The target is the RNA polymerase sigma-H factor from Chloroflexota. Its site is a long, mostly helical surface of hydrophobic patches bordered by charged residues, and its partner is a 65-residue minibinder. All complexes here are models, and all outcomes are predicted rather than measured.

Target sequence: MVDEHDLIVRAQRGEVQAYEQLVQQYEQIAFRVAYLITHEEHEAADAAQDAFLRAYRALGSFKQGQPFRPWLLRIVTNTALNRLQAAQRRDRMNERYTRQVILENGHLTIEGLAVKHEQQQRLIAAVGQLSSDQQALIALRYFLELPEAEVAAALNIPRGTVKSRLHRTLAKLREIIQRDYPDLIELTQHG

Starting binder, the first parent sequence: DPFDSPADAPLSPDERRLARLLRKNYRKMRENLNEYLGLEALSKFLRRAVRDFGNGGPAARRAKQ

Structure prediction before any mutation:
């Protein structure tokens, strides 16, 4: 059984195979975080890959004794946000893209046919009405199930505020669901 | 592949090795997106959290102390 502390020390000393084992331990959660930010699977993959390379280059500055997972997830979060913001700047600068319809046709028709999929999509749409900070908080706490200390570190907010921010976020989400998607509350009560 | 682009600093040999590993693994994840994202689990946890907070019960947080 490989000790994570040992892997970090070995990777800091230049052993790339030790870092590859850290990648294997964290690649799925990094992809999930990136996807929750980018909302698109190819960009999420690109952001996660970029983040792991950035973390590799920054690993020499990682201080032993600090928790590694929040440190890594902060790099993933920042990398995904920076890439999203850069893409949005390009889209705003390219007005001719909107006037000249350039069709990147996916001729694939995906038939998603399940009440469960529709309910999941509507719940995600309700989450999408929250502020970006509230969406990230929900994702880190309930999707990734991070402890409050790791949520605080990943979002760079005071640890003592996480509970109150979660409370306000869930209250807002409940309000949105009751107003716009009342069937979700009924299904939650029956499920 | 934009990841292989030298838009930033050039990749070292170890970084190129890492890039190949990451590209392979994330291609597999993209091809099996629903399995790796766990959207059903997210939906279940989020609905439970909304229900429990509306009733004053923080049951989901107890598991994460």
């Amino acid at each position: 059984m490989v000790d994570e502390h040992d892997l970090i020390v070995r990777a800091q000393r230049g052993e790339v195979q030790a870092y590859e084992q850290l990648v294997q331990q964290y690649e799925q959660i990094a992809f999930r975080v990136a996807y929750l930010i980018t909302h698109e699977e190819h960009e999420a993959a690109d952001a996660a890959q970029d983040a792991f390379l950035r973390a590799y280059r920054a690993l020499g500055s990682f201080k032993q004794g600090q928790p590694f997972r929040p440190w890594l997830l902060r790099i993933v979060t920042n990398t995904a946000l920076n890439r999203l913001q850069a893409a949005q700047r390009r889209d705003r600068m390219n007005e001719r893209y909107t006037r000249q319809v350039i069709l990147e046709n996916g001729h694939l028709t995906i038939e998603g046919l399940a009440v469960k999929h529709e309910q999941q999509q509507r719940l995600i749409a309700a989450v999408g009405q929250l502020s970006s900070d509230q969406q990230a908080l929900i994702a880190l706490r309930y999707f990734l199930e991070l402890p409050e200390a790791e949520v605080a570190a990943a979002l760079n907010i005071p640890r003592g505020t996480v509970k109150s921010r979660l409370h306000r976020t869930l209250a807002k989400l409940r309000e949105i669901i009751q107003r716009d998607y009342p069937d979700l509350i009924e299904l939650t009560q029956h499920g | 592949d934009p990841f292989d682009s030298p838009a930033d600093a050039p990749l070292s040999p170890d970084e190129r090795r890492l890039a190949r590993l990451l590209r392979k693994n994330y291609r597999k994840m993209r091809e099996n997106l629903n399995e790796y994202l766990g959207l059903e689990a997210l939906s279940k946890f989020l609905r439970r959290a909304v229900r429990d907070f509306g009733n004053g019960g923080p049951a989901a947080r107890r598991a994460k102390q």

## Round 1: positions 34, 42, 45

The binder takes aspartate in place of Asn34, phenylalanine in place of Leu42 and arginine in place of Phe45. Asn34 has no stable partner, Leu42 meets target Phe143, and Phe45 grazes target Tyr142. The variant ranks higher and becomes the parent sequence.

Phe42 nestles among target Ile110, Ile138, Tyr142 and Phe143. Arg45 hydrogen-bonds to the Tyr142 backbone and pairs with target Glu145, while Asp34 brushes target Lys116. Fuller packing and complementary charge probably help, though their contributions are inseparable.

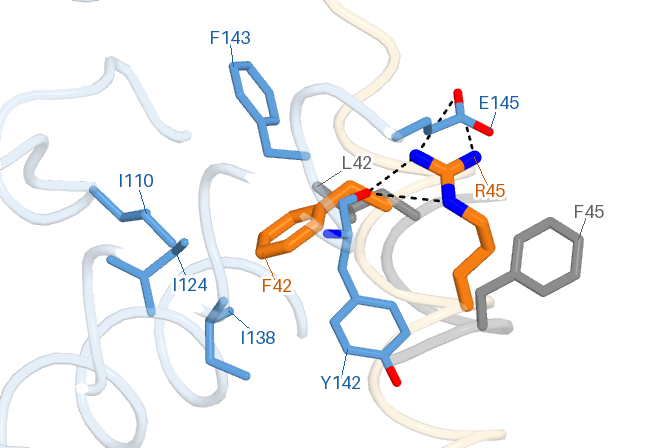
Phe42 and Arg45 (orange, old side chains gray) with target Ile110, Ile138, Tyr142, Phe143 and Glu145 (blue). In every panel, a dashed line is a polar contact in that particular model; the discussion ignores those that don't recur across predictions.

## Round 2: positions 22, 53

Proline goes in place of Leu22, which touches target Gln49 and Phe52, and leucine in place of Phe53, which touches target His167, Leu170 and Ala171. Binding is predicted to weaken. Leu53 keeps those partners, but Pro22 loses Phe52 and, lacking a backbone NH, probably distorts the first helix.

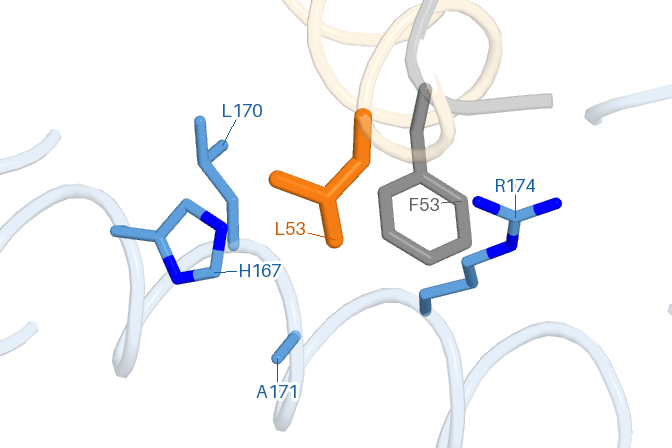
Leucine in place of Phe53, superimposed, near target His167, Leu170 and Ala171.

## Round 3: positions 15, 42, 51

This round puts aspartate in place of Glu15, tyrosine in place of Phe42 and alanine in place of Arg51. Glu15 contacts target Tyr56 and Arg57, Phe42 fills its hydrophobic pocket, and Arg51 only skims the target. The variant ranks lower. Asp15 retains the Arg57 salt bridge but loses packing, perhaps through shorter reach, and Tyr42 loses target Ile110.

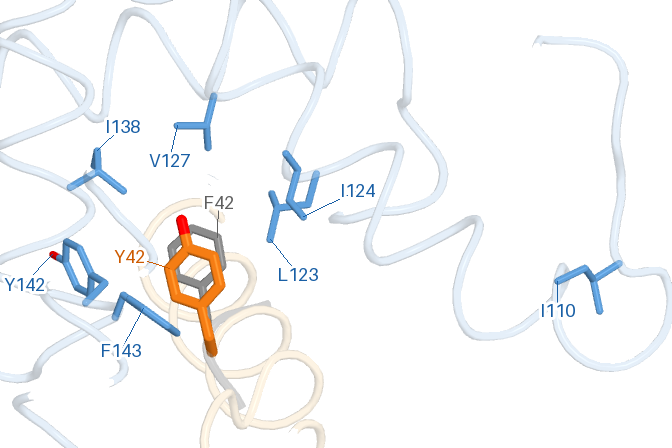
Tyrosine in place of Phe42, with target Ile110, Ile138, Tyr142 and Phe143.

## Round 4: positions 47, 53

Asparagine goes in place of both Arg47, which contacts target Gln119, Leu123 and Leu184, and Phe53, beside target His167 and Leu170. The design underperforms in silico. Asn53 gains hydrogen bonds to His167, but Asn47 hardly reaches the target, suggesting that arginine's length is useful.

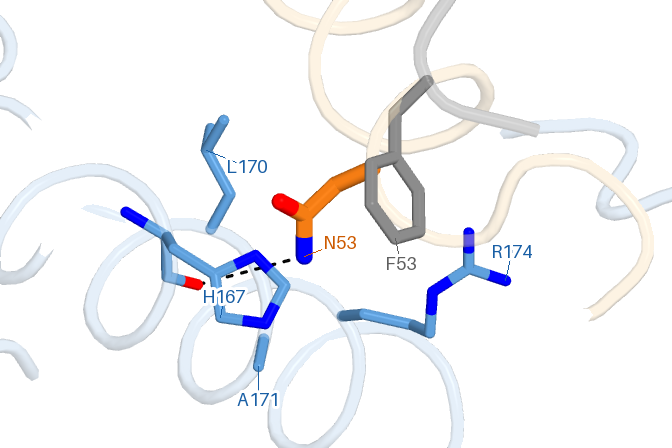
Asparagine in place of Phe53, near target His167 and Leu170.

## Round 5: positions 40, 49, 53

Aspartate goes in place of Glu40, a hydrogen-bond partner of target Gln120, and arginine in place of both Ala49 and Phe53, which lie against target Leu170. Predicted binding is essentially unchanged, and the parent sequence stays. Asp40 loses the bond, while both arginines still meet Leu170, presumably through their aliphatic stems.

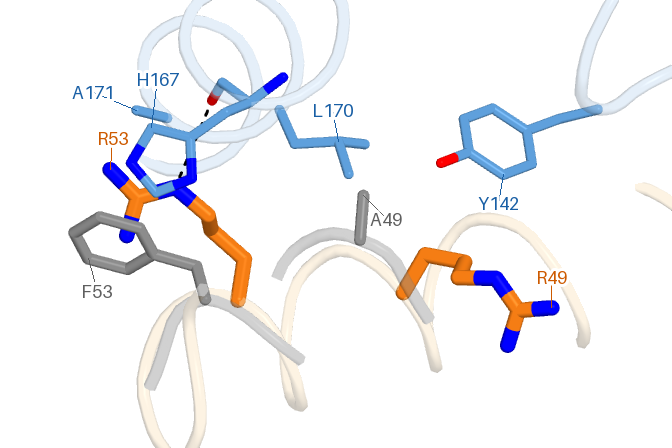
Arginines in place of Ala49 and Phe53, superimposed, near target Tyr142 and Leu170.

## Round 6: positions 33, 37

Proline goes in place of both Leu33 and Leu37, second-helix residues covering target Phe31 and Tyr35. The pair is predicted to be harmful. Pro33 merely brushes target Glu41, and Pro37 has no lasting contact. Lost hydrophobic cover and a disturbed helix are both plausible causes.

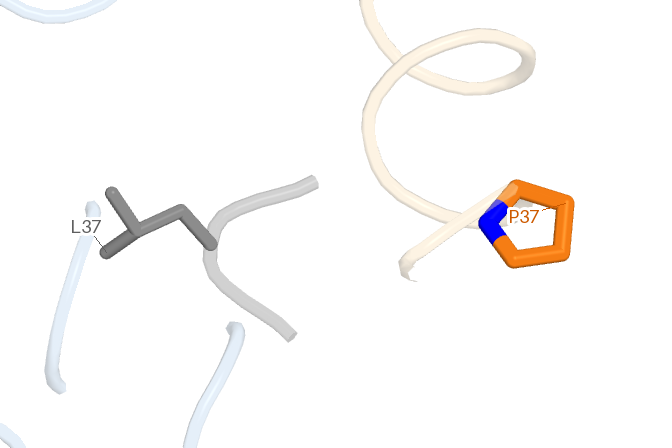
Proline in place of Leu37, superimposed, with no target residue near enough to draw.

## Round 7: positions 26, 36, 39

Leucine goes in place of both Tyr26 and Tyr36, and valine in place of Leu39. Tyr26 bonds to the backbone of target Glu27 amid extensive packing, Tyr36 rests on target Gln28, and Leu39 on target Phe143. The replacements are predicted to be harmless, but are not kept. Leu26 retains only target Phe31 and Ala45, while Leu36 gains Phe31 and Val39 shifts to target Val115 and Gln120, so gains may offset losses.

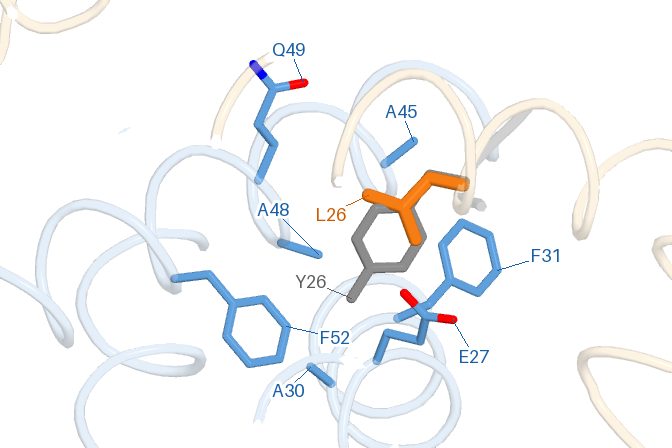
Leucine in place of Tyr26, with target Glu27, Phe31, Ala45 and Phe52.

## Round 8: positions 14, 17

Next come leucine in place of Asp14 and lysine in place of Arg17. Both original residues touch target Val16, and Arg17 forms a salt bridge with target Glu20. The variant is predicted to bind more weakly. Leu14 keeps Val16, but Lys17 loses both packing and bridge, a likely cost.

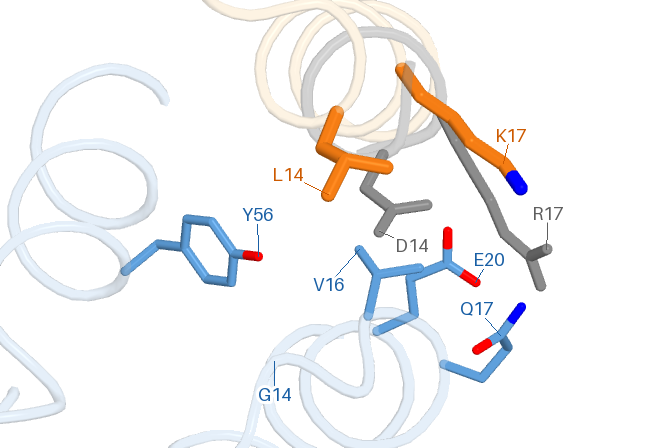
Leucine and lysine in place of Asp14 and Arg17, near target Val16 and Glu20.

## Round 9: positions 42, 51

Valine goes in place of the pocket-filling Phe42, and proline in place of the loosely engaged Arg51. This design ranks far lower. Val42 reaches only target Phe143. Pro51 contacts target Leu170 and Arg174 but may bend the third helix, compounding an underfilled pocket.

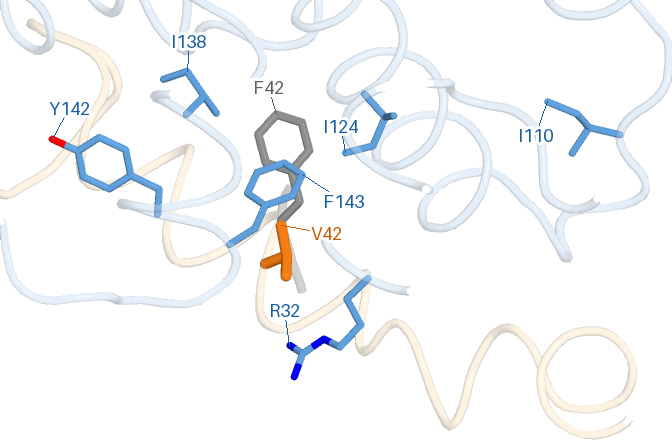
Valine in place of Phe42, with target Ile110, Ile138, Tyr142 and Phe143.

## Round 10: positions 42, 51

Tyrosine returns in place of Phe42 in the pocket, with alanine in place of the peripheral Arg51. The variant ranks about level and is set aside. Tyr42 preserves the ring's contacts, so either aromatic seems to fit. Round 3 differs only by Asp15, which implicates that replacement in its decline.

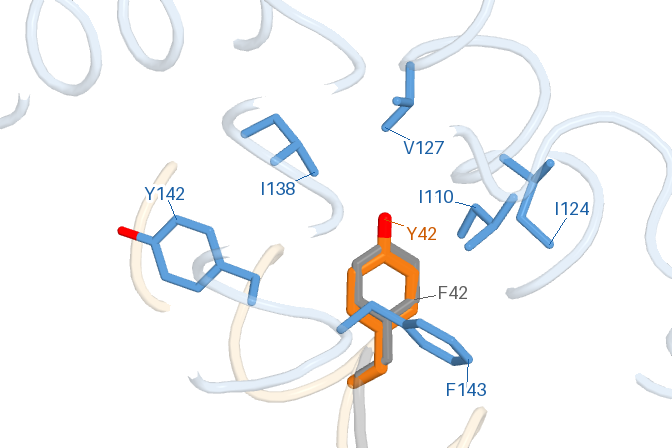
Tyrosine in place of Phe42, among target Ile110, Ile138, Tyr142 and Phe143.

## Round 11: positions 43, 53

Alanine goes in place of both Ser43, which grazes target Gln120 and Leu123, and Phe53, which covers target His167, Leu170 and Ala171. The change is predicted to be harmless, and the parent sequence stands. Ala43 remains marginal and Ala53 keeps only Leu170, suggesting that this ring is dispensable.

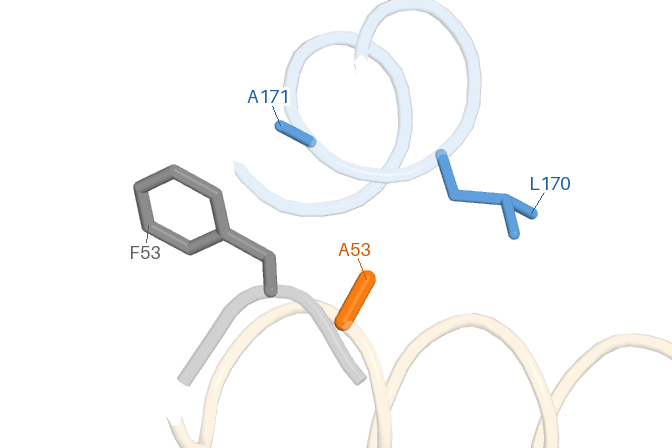
Alanine in place of Phe53, superimposed, near target Leu170 and Ala171.

## Round 12: positions 6, 37, 53

The binder takes glutamate in place of Pro6, glutamine in place of Leu37 and leucine in place of Phe53. Pro6 skims target Arg57, Leu37 contacts target Phe31, Arg32 and Tyr35, and Phe53 covers the target's Leu170 patch. The variant underperforms in silico.

Glu6 has no stable partner, and Leu53 keeps its patch. Gln37 hydrogen-bonds to Tyr35, but its backbone loses the bond to Arg32. A polar amide probably suits this aromatic surface less than leucine does.

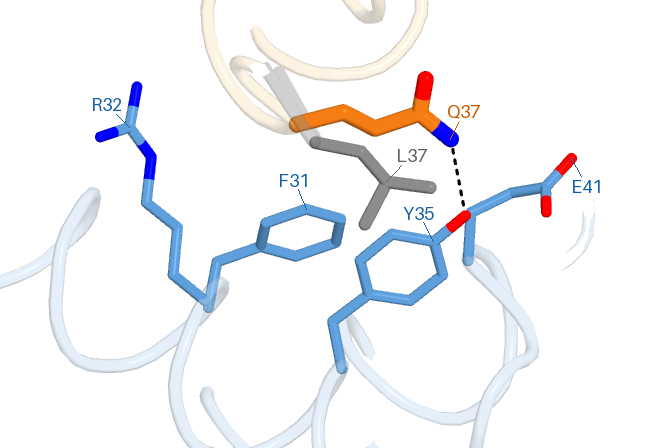
Glutamine in place of Leu37, with target Phe31, Arg32 and Tyr35.

## Round 13: positions 22, 33

Arginine goes in place of Leu22, beside target Gln49 and Phe52, and methionine in place of Leu33, beside target Phe31, Tyr35 and Glu41. Together they are predicted to weaken binding. Arg22 adds target Val23, Met33 loses Tyr35, and binder Tyr26 lets go of target Glu27. Charge in the largely nonpolar surroundings of position 22 may be the problem.

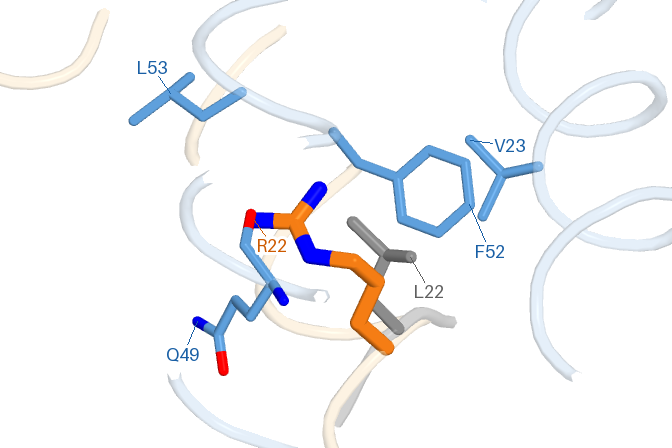
Arginine in place of Leu22, with target Val23, Gln49, Phe52 and Leu53.

## Round 14: positions 9, 42, 45

This round puts phenylalanine in place of Ala9, isoleucine in place of Phe42 and asparagine in place of Arg45. Ala9 brushes target Arg57, Phe42 occupies its pocket, and Arg45 holds target Tyr142 and Glu145. The design is predicted to bind far more weakly. The Phe9 backbone bonds to Arg57, but Ile42 keeps only target Phe143 and Asn45 loses both hydrogen bond and salt bridge, which likely outweighs that gain.

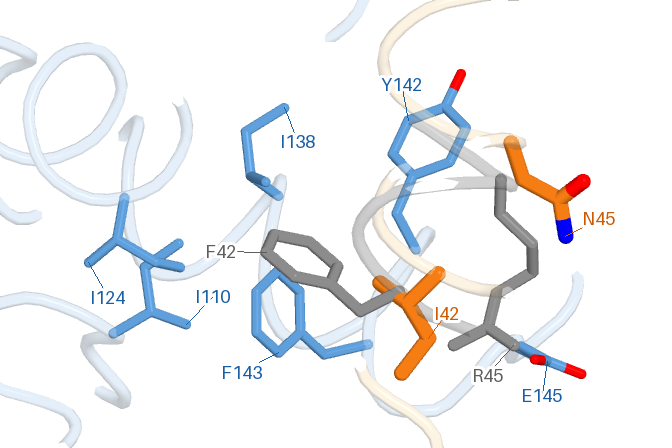
Isoleucine and asparagine in place of Phe42 and Arg45, near target Tyr142, Phe143 and Glu145.

## Round 15: positions 30, 36

Threonine goes in place of Arg30, which contacts target Glu41, His42 and Ala45, and alanine in place of Tyr36, which contacts target Gln28 and Arg32. The variant outperforms the parent sequence in silico and succeeds it. Thr30 still touches Glu41 and His42, without arginine's hydrogen bond to the latter. Ala36 trades Gln28 for target Phe31 and keeps its backbone bond to Arg32. These contacts do not readily explain the gain.

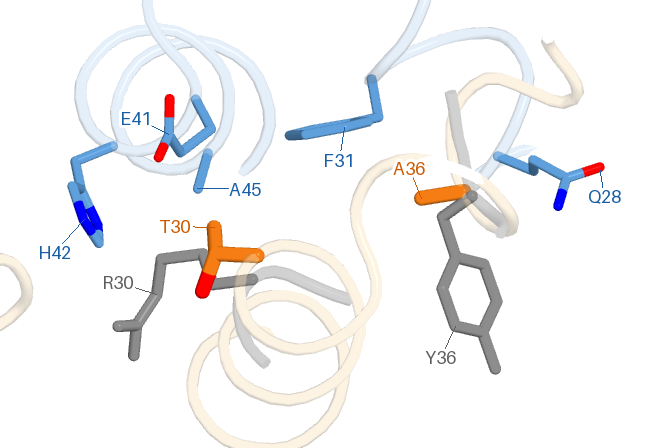
Threonine and alanine in place of Arg30 and Tyr36, near target Gln28, Phe31, Glu41 and His42.

## Round 16: positions 3, 53

Tyrosine goes in place of Phe3, an unengaged loop residue, and leucine in place of Phe53 on the target's Leu170 patch. The ranking hardly moves, and neither is kept. Tyr3 grazes target Leu53, while binder Leu53 preserves the old contacts. This points to the other replacements as the liabilities in rounds 2 and 12.

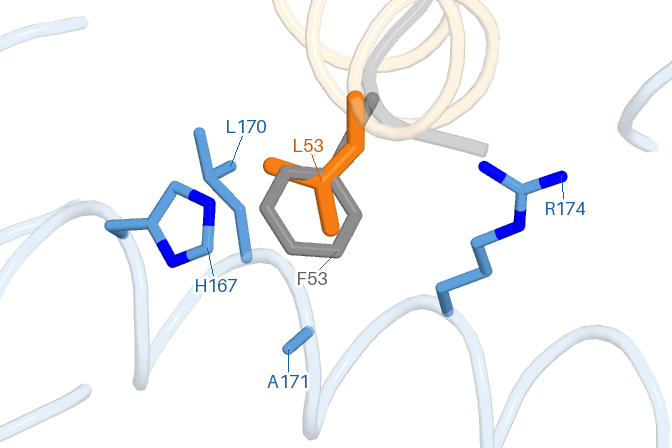
Leucine in place of Phe53, with target His167, Leu170 and Ala171.

## What the predictions favor

The best design carries Asp34, Phe42 and Arg45 from round 1, plus Thr30 and Ala36 from round 15, and ranks far higher than the start.

Final binder: DPFDSPADAPLSPDERRLARLLRKNYRKMTENLDEALGLEAFSKRLRRAVRDFGNGGPAARRAKQ

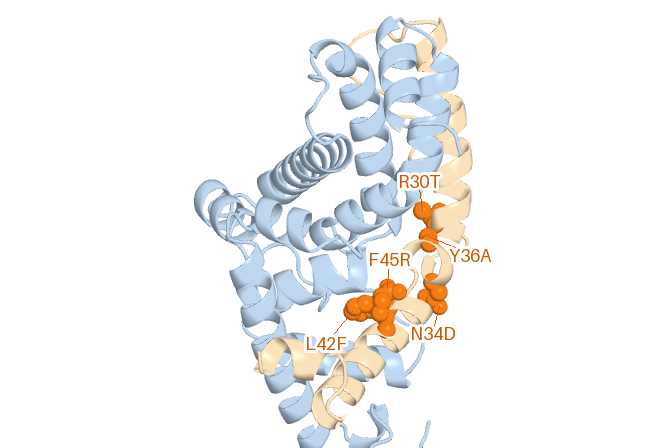
The final complex, with the target pale blue, the binder pale orange and replaced side chains as orange spheres.

On the binder's third helix, the predictions favor an aromatic ring at 42 against target Ile110, Ile138, Tyr142 and Phe143, with arginine at 45 reaching target Glu145. On the first two helices, they favor leucines at 22, 33 and 37 over the target's aromatics, and long charged side chains, Glu15 and Arg17, opposite target Arg57 and Glu20. Threonine at 30 and alanine at 36 are favored as a pair, while position 53 is permissive.

The changes to avoid, mostly judged in combination, are prolines within helices, valine or isoleucine at 42, polar residues at 22 or 37, and shortened salt-bridge partners.